Biochemist: The target is a four helix bundle protein from the Bacteroidota/Chlorobiota group, or possibly one domain of it: MIKSFKDLDIYQESYALAMEIFRETRQFPKEETFSLTSQIVRASRSVAANISEGWSKRQYEQIFKQQLVNALGSNGEIETWLDFAVDCNYLSKEVHGQLREKNEIVGKKINRLHQNWKNYGK

The starting design is a 76-residue minibinder: SDVEELSIPNLFAILQNAREKGKESGKPSAEEEDKFKILEIIRVLLRKAREKDEKTAKEAYELFRQLASLYFNPNQ

Modelled complex:
Amino acid sequence: MIKSFKDLDIYQESYALAMEIFRETRQFPKEETFSLTSQIVRASRSVAANISEGWSKRQYEQIFKQQLVNALGSNGEIETWLDFAVDCNYLSKEVHGQLREKNEIVGKKINRLHQNWKNYGK
Amino acid sequence: SDVEELSIPNLFAILQNAREKGKESGKPSAEEEDKFKILEIIRVLLRKAREKDEKTAKEAYELFRQLASLYFNPNQ
Repeated sequence: MIKSFKDLDIYQESYALAMEIFRETRQFPKEETFSLTSQIVRASRSVAANISEGWSKRQYEQIFKQQLVNALGSNGEIETWLDFAVDCNYLSKEVHGQLREKNEIVGKKINRLHQNWKNYGK
Repeated sequence: SDVEELSIPNLFAILQNAREKGKESGKPSAEEEDKFKILEIIRVLLRKAREKDEKTAKEAYELFRQLASLYFNPNQ
């Protein structure tokens, strides 16, 4: 049962992933503070933020669906930033694989909700 | 259909939204295609909820009863 956006698995999982990514960035080189670190932290937090904002506006079908598209955009950015992080040796291949898998699962769930969201009842 | 790939929270979200809209209108006007889609989503939710636990199954069944009253009342 859904009483708020915090009951959505897409919110819970994107929030948890953003926290995992934040923790991993602590070991990134300081020269990345205003570049890769800033970008991946912003993108990962944006997924959760777009979900909560969209939920608040869900009575307007197209507005909610647009917020889910925005979340998917940020979800896609995370994949790119994780690839840079592993290719720069800031993440182990194991941690990269774990984070990439979690990000993919979240993205698929958001996409399925977007594809199936409709305001039934006129 | 993509409905089978929806998570239990996402299935609840879609159907609870339909309930809110149905209550708001008092006499929801839904095309037959929409009623068929609501039934499809309900069936998937009921099955997944029953497989998960008794509490979730009870919540899903109550939501189904409310939606049936709103959208499938034979007197409408």

Where do they meet?

Structural biologist: The binder's opening loop and first helix lie against the target's N-terminal residues and last helix. Its second helix meets the target's tail around Tyr120. All structures and binding effects here are predicted, not measured.

Biochemist: Would the first candidate, I38L, be worth keeping?

Structural biologist: Not especially; predicted binding barely changes. In helix 2, leucine rests against target Tyr120 as isoleucine does. Binder Lys37 and Ile41 lose that ring, while binder Tyr71 picks it up.

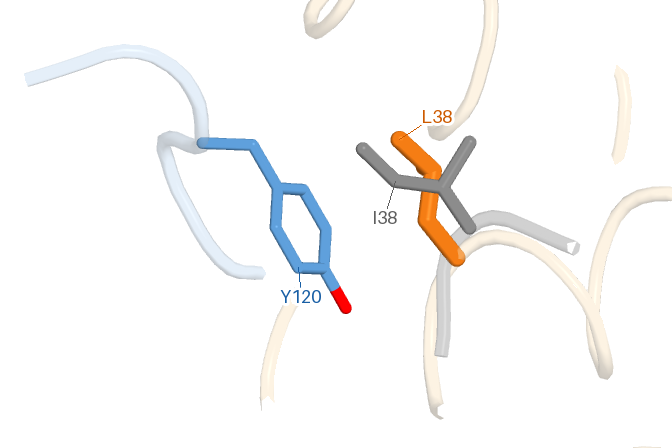
I38L beside target Tyr120, with the old side chain gray, the new one orange and the target blue. These views use one predicted model apiece and draw its polar contacts as dashes; some don't hold up in repeat predictions, and the text doesn't count them.

Biochemist: What are S7P and I38Q together likely to do to binding?

Structural biologist: Likely diminish it greatly, and no reliable pose emerges. Proline lacks the hydroxyl of loop residue Ser7, which hydrogen-bonds to target Asp9, and glutamine puts a polar group where Ile38 meets target Tyr120. Either could be responsible.

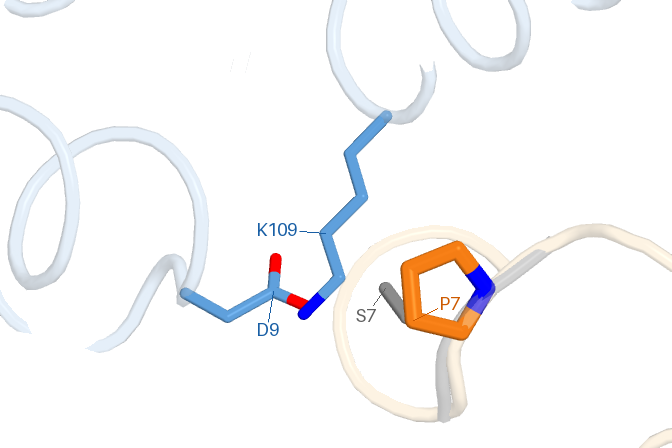
S7P overlaid on the earlier pose, near target Asp9 and Lys109.

Biochemist: Does the K37W candidate lose affinity?

Structural biologist: No, predicted affinity is preserved. Both side chains reach target Tyr120 from helix 2, and the larger ring brings no evident advantage.

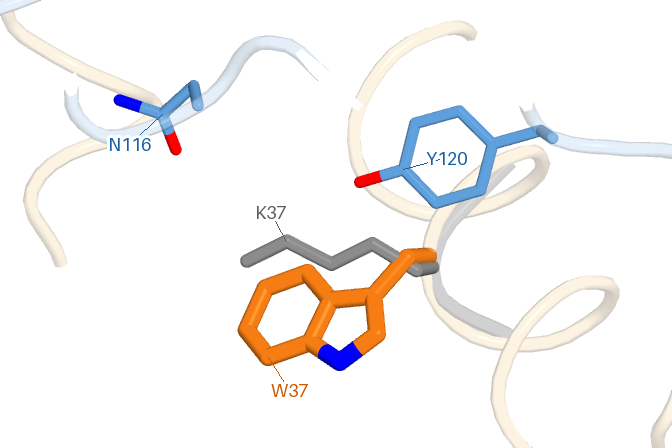
K37W with target Asn116 and Tyr120.

Biochemist: Would S25E be worth adopting?

Structural biologist: No, predicted binding declines sharply. Ser25, in binder helix 1, has no stable target contact, and the candidate cannot be placed with confidence, so contacts don't explain this.

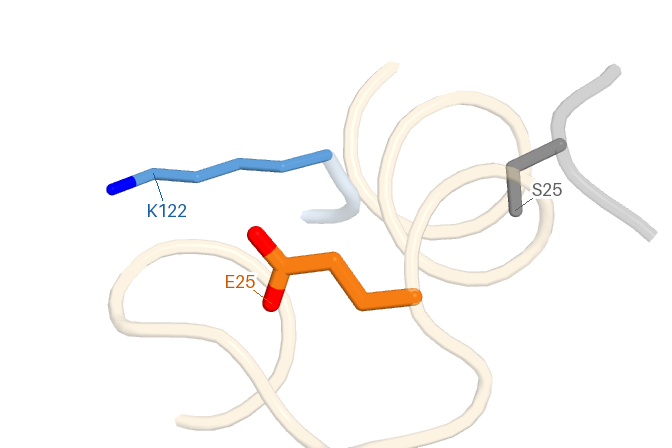
S25E overlaid on the earlier pose, near target Lys122.

Biochemist: How should S7R with Q16M affect binding?

Structural biologist: It is expected to weaken greatly, leaving the pose uncertain. The replacements may disrupt the hydrogen bonds from binder Ser7 to target Asp9 and from Gln16, in helix 1, to the backbone of target Ile2. Their effects can't be separated.

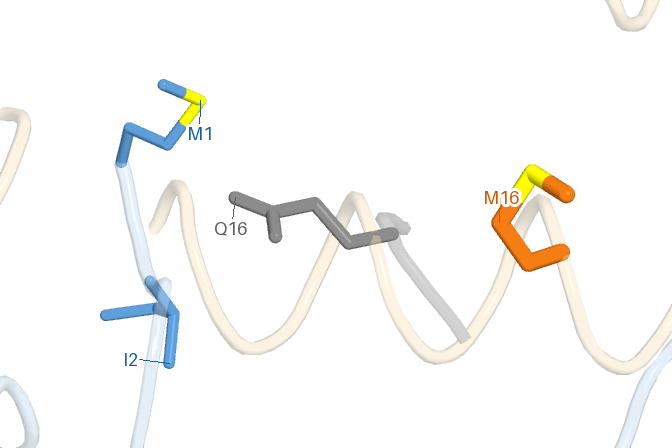
Q16M overlaid on the earlier pose, near target Met1 and Ile2.

Biochemist: Does K21I cost affinity?

Structural biologist: No, it gains predicted affinity, replacing the start as the best design so far. Lys21 in helix 1 only grazes the target, whereas isoleucine nestles against target Asn119, Tyr120, Gly121 and Lys122. A branched hydrophobic side chain probably gives this tail a better surface to lie on. Binder Tyr71 also gains a hydrogen bond to the backbone of target Tyr120, though binder Ala18 loses contact with that residue.

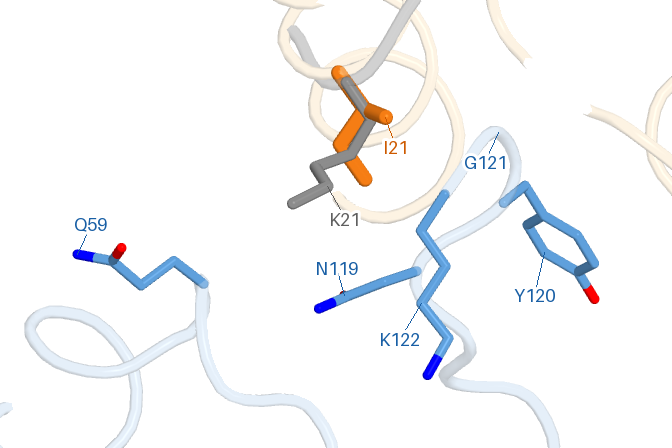
K21I with target Gln59 and Asn119 through Lys122.

Biochemist: Would adding N10Y be worthwhile?

Structural biologist: No, computed binding falls steeply. Tyrosine keeps this helix 1 position's hydrogen bond to the backbone of target Lys109 and its contact with target Leu113. However, binder Ser7 and Pro9 lose target Asp9, and binder Ile14 loses target Leu113, suggesting that the bulky ring displaces its neighbors.

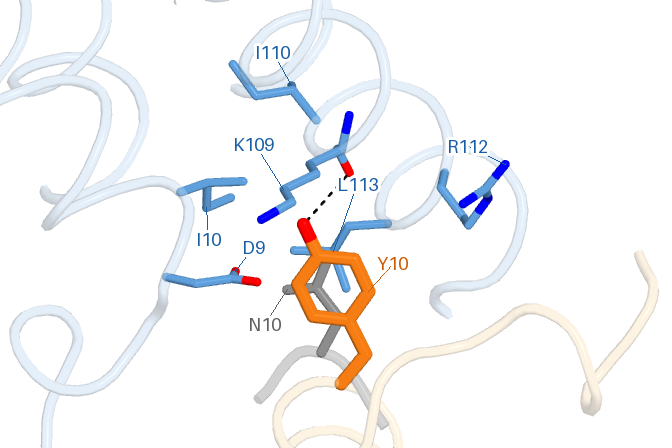
N10Y among target residues including Asp9, Lys109 and Leu113.

Biochemist: What's E59F likely to do to binding?

Structural biologist: Likely nothing. This helix 3 position trades a hydrogen bond to the backbone of target Met1 for packing against it. Binder Gln16 gains a bond to that backbone, perhaps compensating.

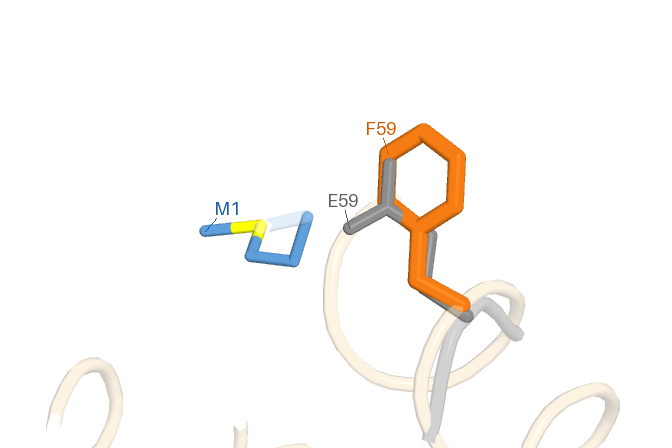
E59F with target Met1.

Biochemist: Does the candidate with P9S and E59K lose affinity?

Structural biologist: No, modelled affinity holds about level, and neither replacement is kept. Serine in helix 1 adds a hydrogen bond to the backbone of target Asp9, which proline only lies against. Lysine touches target Met1 without glutamate's hydrogen bond.

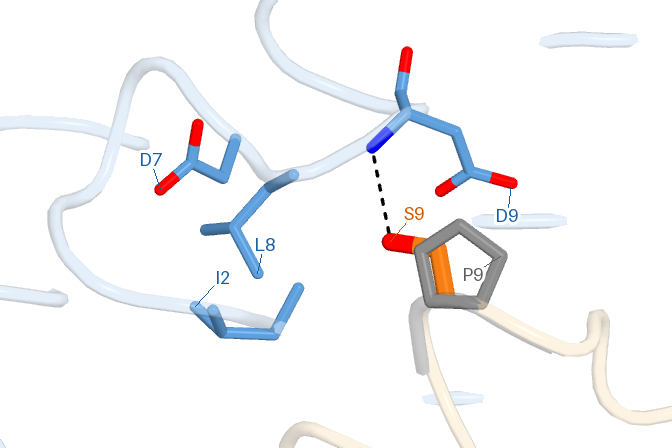
P9S with target Ile2, Asp7, Leu8 and Asp9.

Biochemist: Would F12L be worth keeping?

Structural biologist: Not especially; predicted binding hardly moves. This helix 1 side chain shifts from target Met1 to Ile2, exchanging one hydrophobic contact for another.

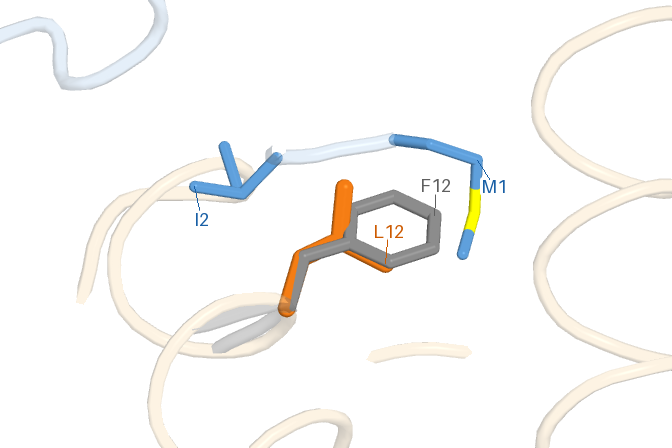
F12L with target Met1 and Ile2.

Biochemist: What are D2P and S29D likely to do together?

Structural biologist: Little, by the prediction. Both are in binder loops, and position 2 only brushes the target either way. Position 29 loses its backbone hydrogen bond with target Gly121, but binder Asp34 gains one to that backbone, possibly offsetting the loss.

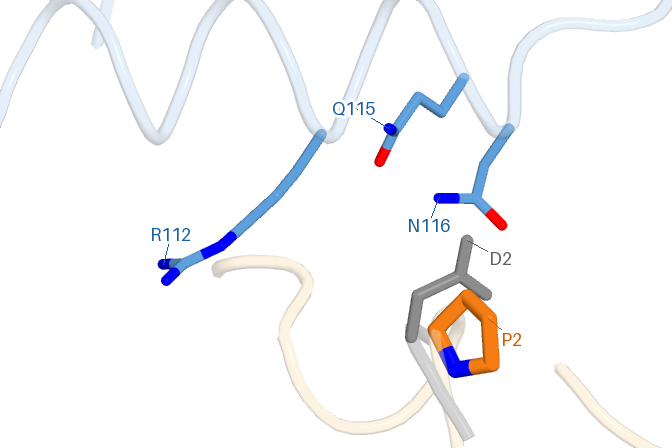
D2P with target Arg112, Gln115 and Asn116.

Biochemist: Does K37R lose affinity?

Structural biologist: No, computed affinity is preserved. Arginine stays against target Tyr120 and adds a hydrogen bond to target Asn116, without evident benefit. The best design so far still carries only K21I.

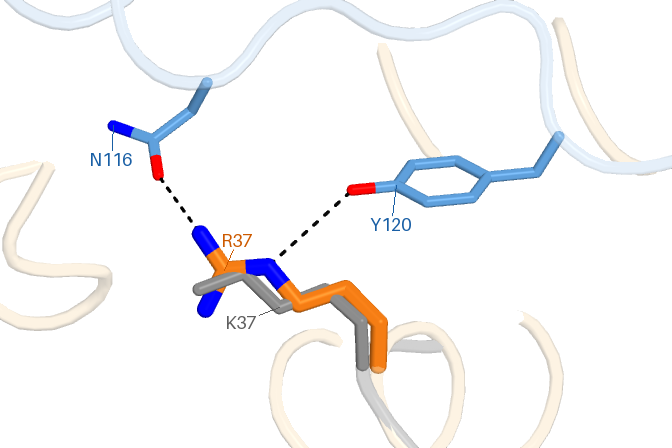
K37R with target Asn116 and Tyr120.

Biochemist: Would P9S with S29K be worth adopting?

Structural biologist: Yes, predicted binding improves, making this the best design so far. Unlike proline, binder Ser9 hydrogen-bonds to both the backbone and side chain of target Asp9. Binder Lys29 retains serine's backbone bond with target Gly121 and adds packing against target Lys122. Since P9S gives no gain alongside E59K, Lys29 may matter, but neither replacement appears alone.

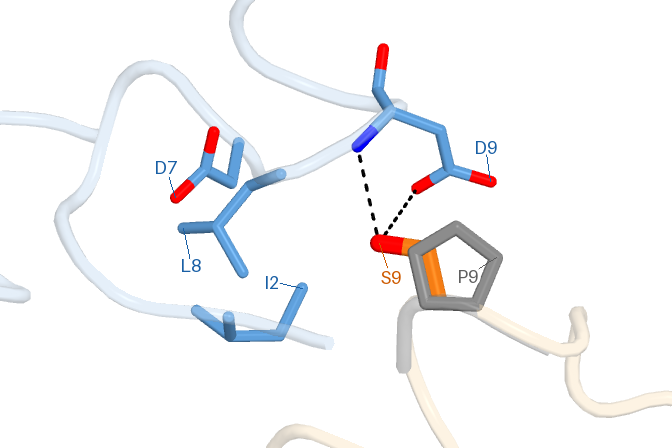
P9S with target Ile2, Asp7, Leu8 and Asp9.

Biochemist: What's adding L11A and A30V likely to do to binding?

Structural biologist: Nothing much is expected. Neither position, in helix 1 and the following loop respectively, makes lasting contact with the target before or after.

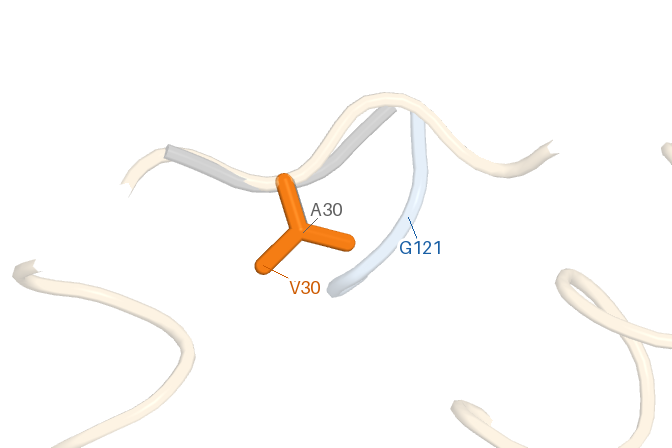
A30V with target Gly121.

Biochemist: Does combining N10D and I14F cost affinity?

Structural biologist: Yes, much predicted affinity is lost. In helix 1, aspartate gives up asparagine's hydrogen bond to the backbone of target Lys109 and brings negative charge near target Asp9. Phenylalanine keeps isoleucine's partners, target Leu113, Asn116, Trp117 and Tyr120. Repulsion is plausible, but so is crowding by the ring.

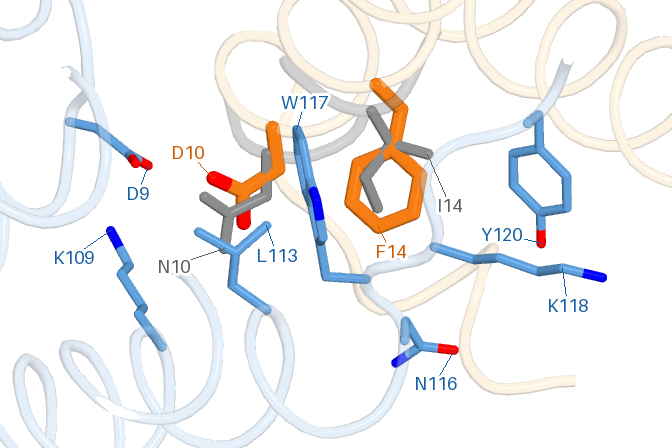
N10D and I14F among target residues including Asp9, Lys109, Leu113 and Trp117.

Biochemist: Would I38V be worth keeping?

Structural biologist: Not especially; modelled binding is about the same. The smaller valine still reaches target Tyr120, so isoleucine's extra carbon seems dispensable.

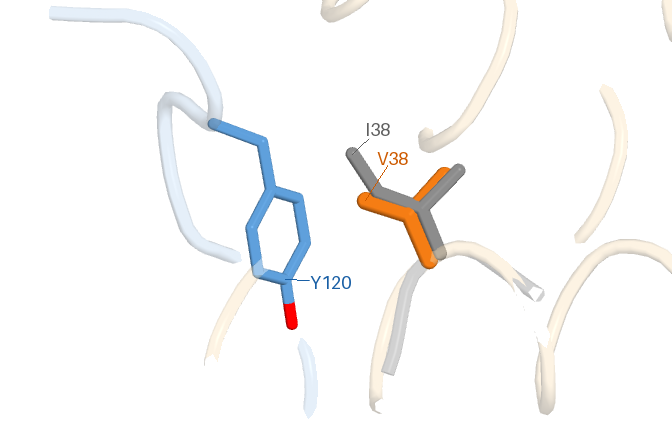
I38V with target Tyr120.

Biochemist: What's D34V likely to do to binding?

Structural biologist: It is predicted to diminish it. Valine in helix 2 still touches target Tyr120 but cannot form aspartate's salt bridge with target Lys118, which probably explains the decline.

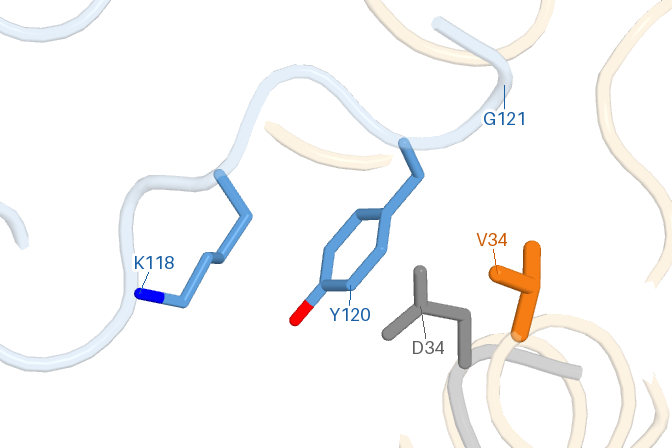
D34V with target Lys118, Tyr120 and Gly121.

Biochemist: Which design is best overall?

Structural biologist: The one carrying P9S, K21I and S29K, which has a confidently modelled interface and is predicted to bind far better than the start: SDVEELSISNLFAILQNAREIGKESGKPKAEEEDKFKILEIIRVLLRKAREKDEKTAKEAYELFRQLASLYFNPNQ

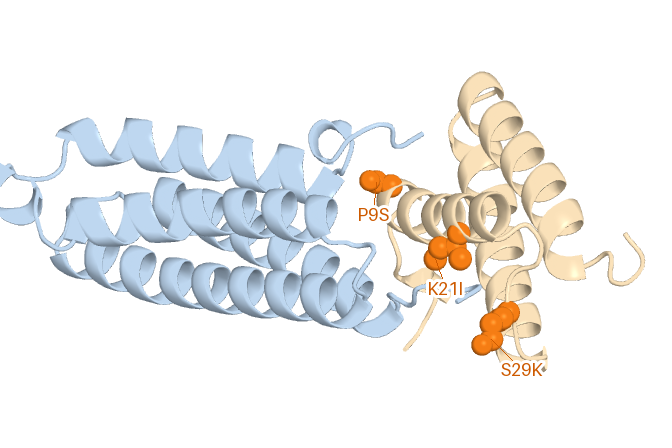
The final complex, with the target pale blue, the binder pale orange and the replaced side chains as orange spheres.

Biochemist: So what does this target want from a binder?

Structural biologist: The predictions favor hydrophobic support for the target's tail, most clearly from binder Ile21, with binder Ile14, Ile38 and Ile41 also surrounding target Tyr120. They favor an acidic residue at binder position 34, facing target Lys118. Near target Asp9 and Lys109, they suggest small, neutral hydrogen bonders: binder Ser7, Asn10 and Ser9, the last paired with Lys29 at the target's tail.

Binder positions 12 and 38 tolerate similar hydrophobic residues, and 37 and 59 accept varied large side chains, without clear gain. The predictions argue against tyrosine at binder position 10, glutamate at 25 and valine at 34. Replacing binder Ser7 or Gln16, or introducing Asp10, Phe14 or Gln38, also looks risky, although that evidence comes only from paired replacements.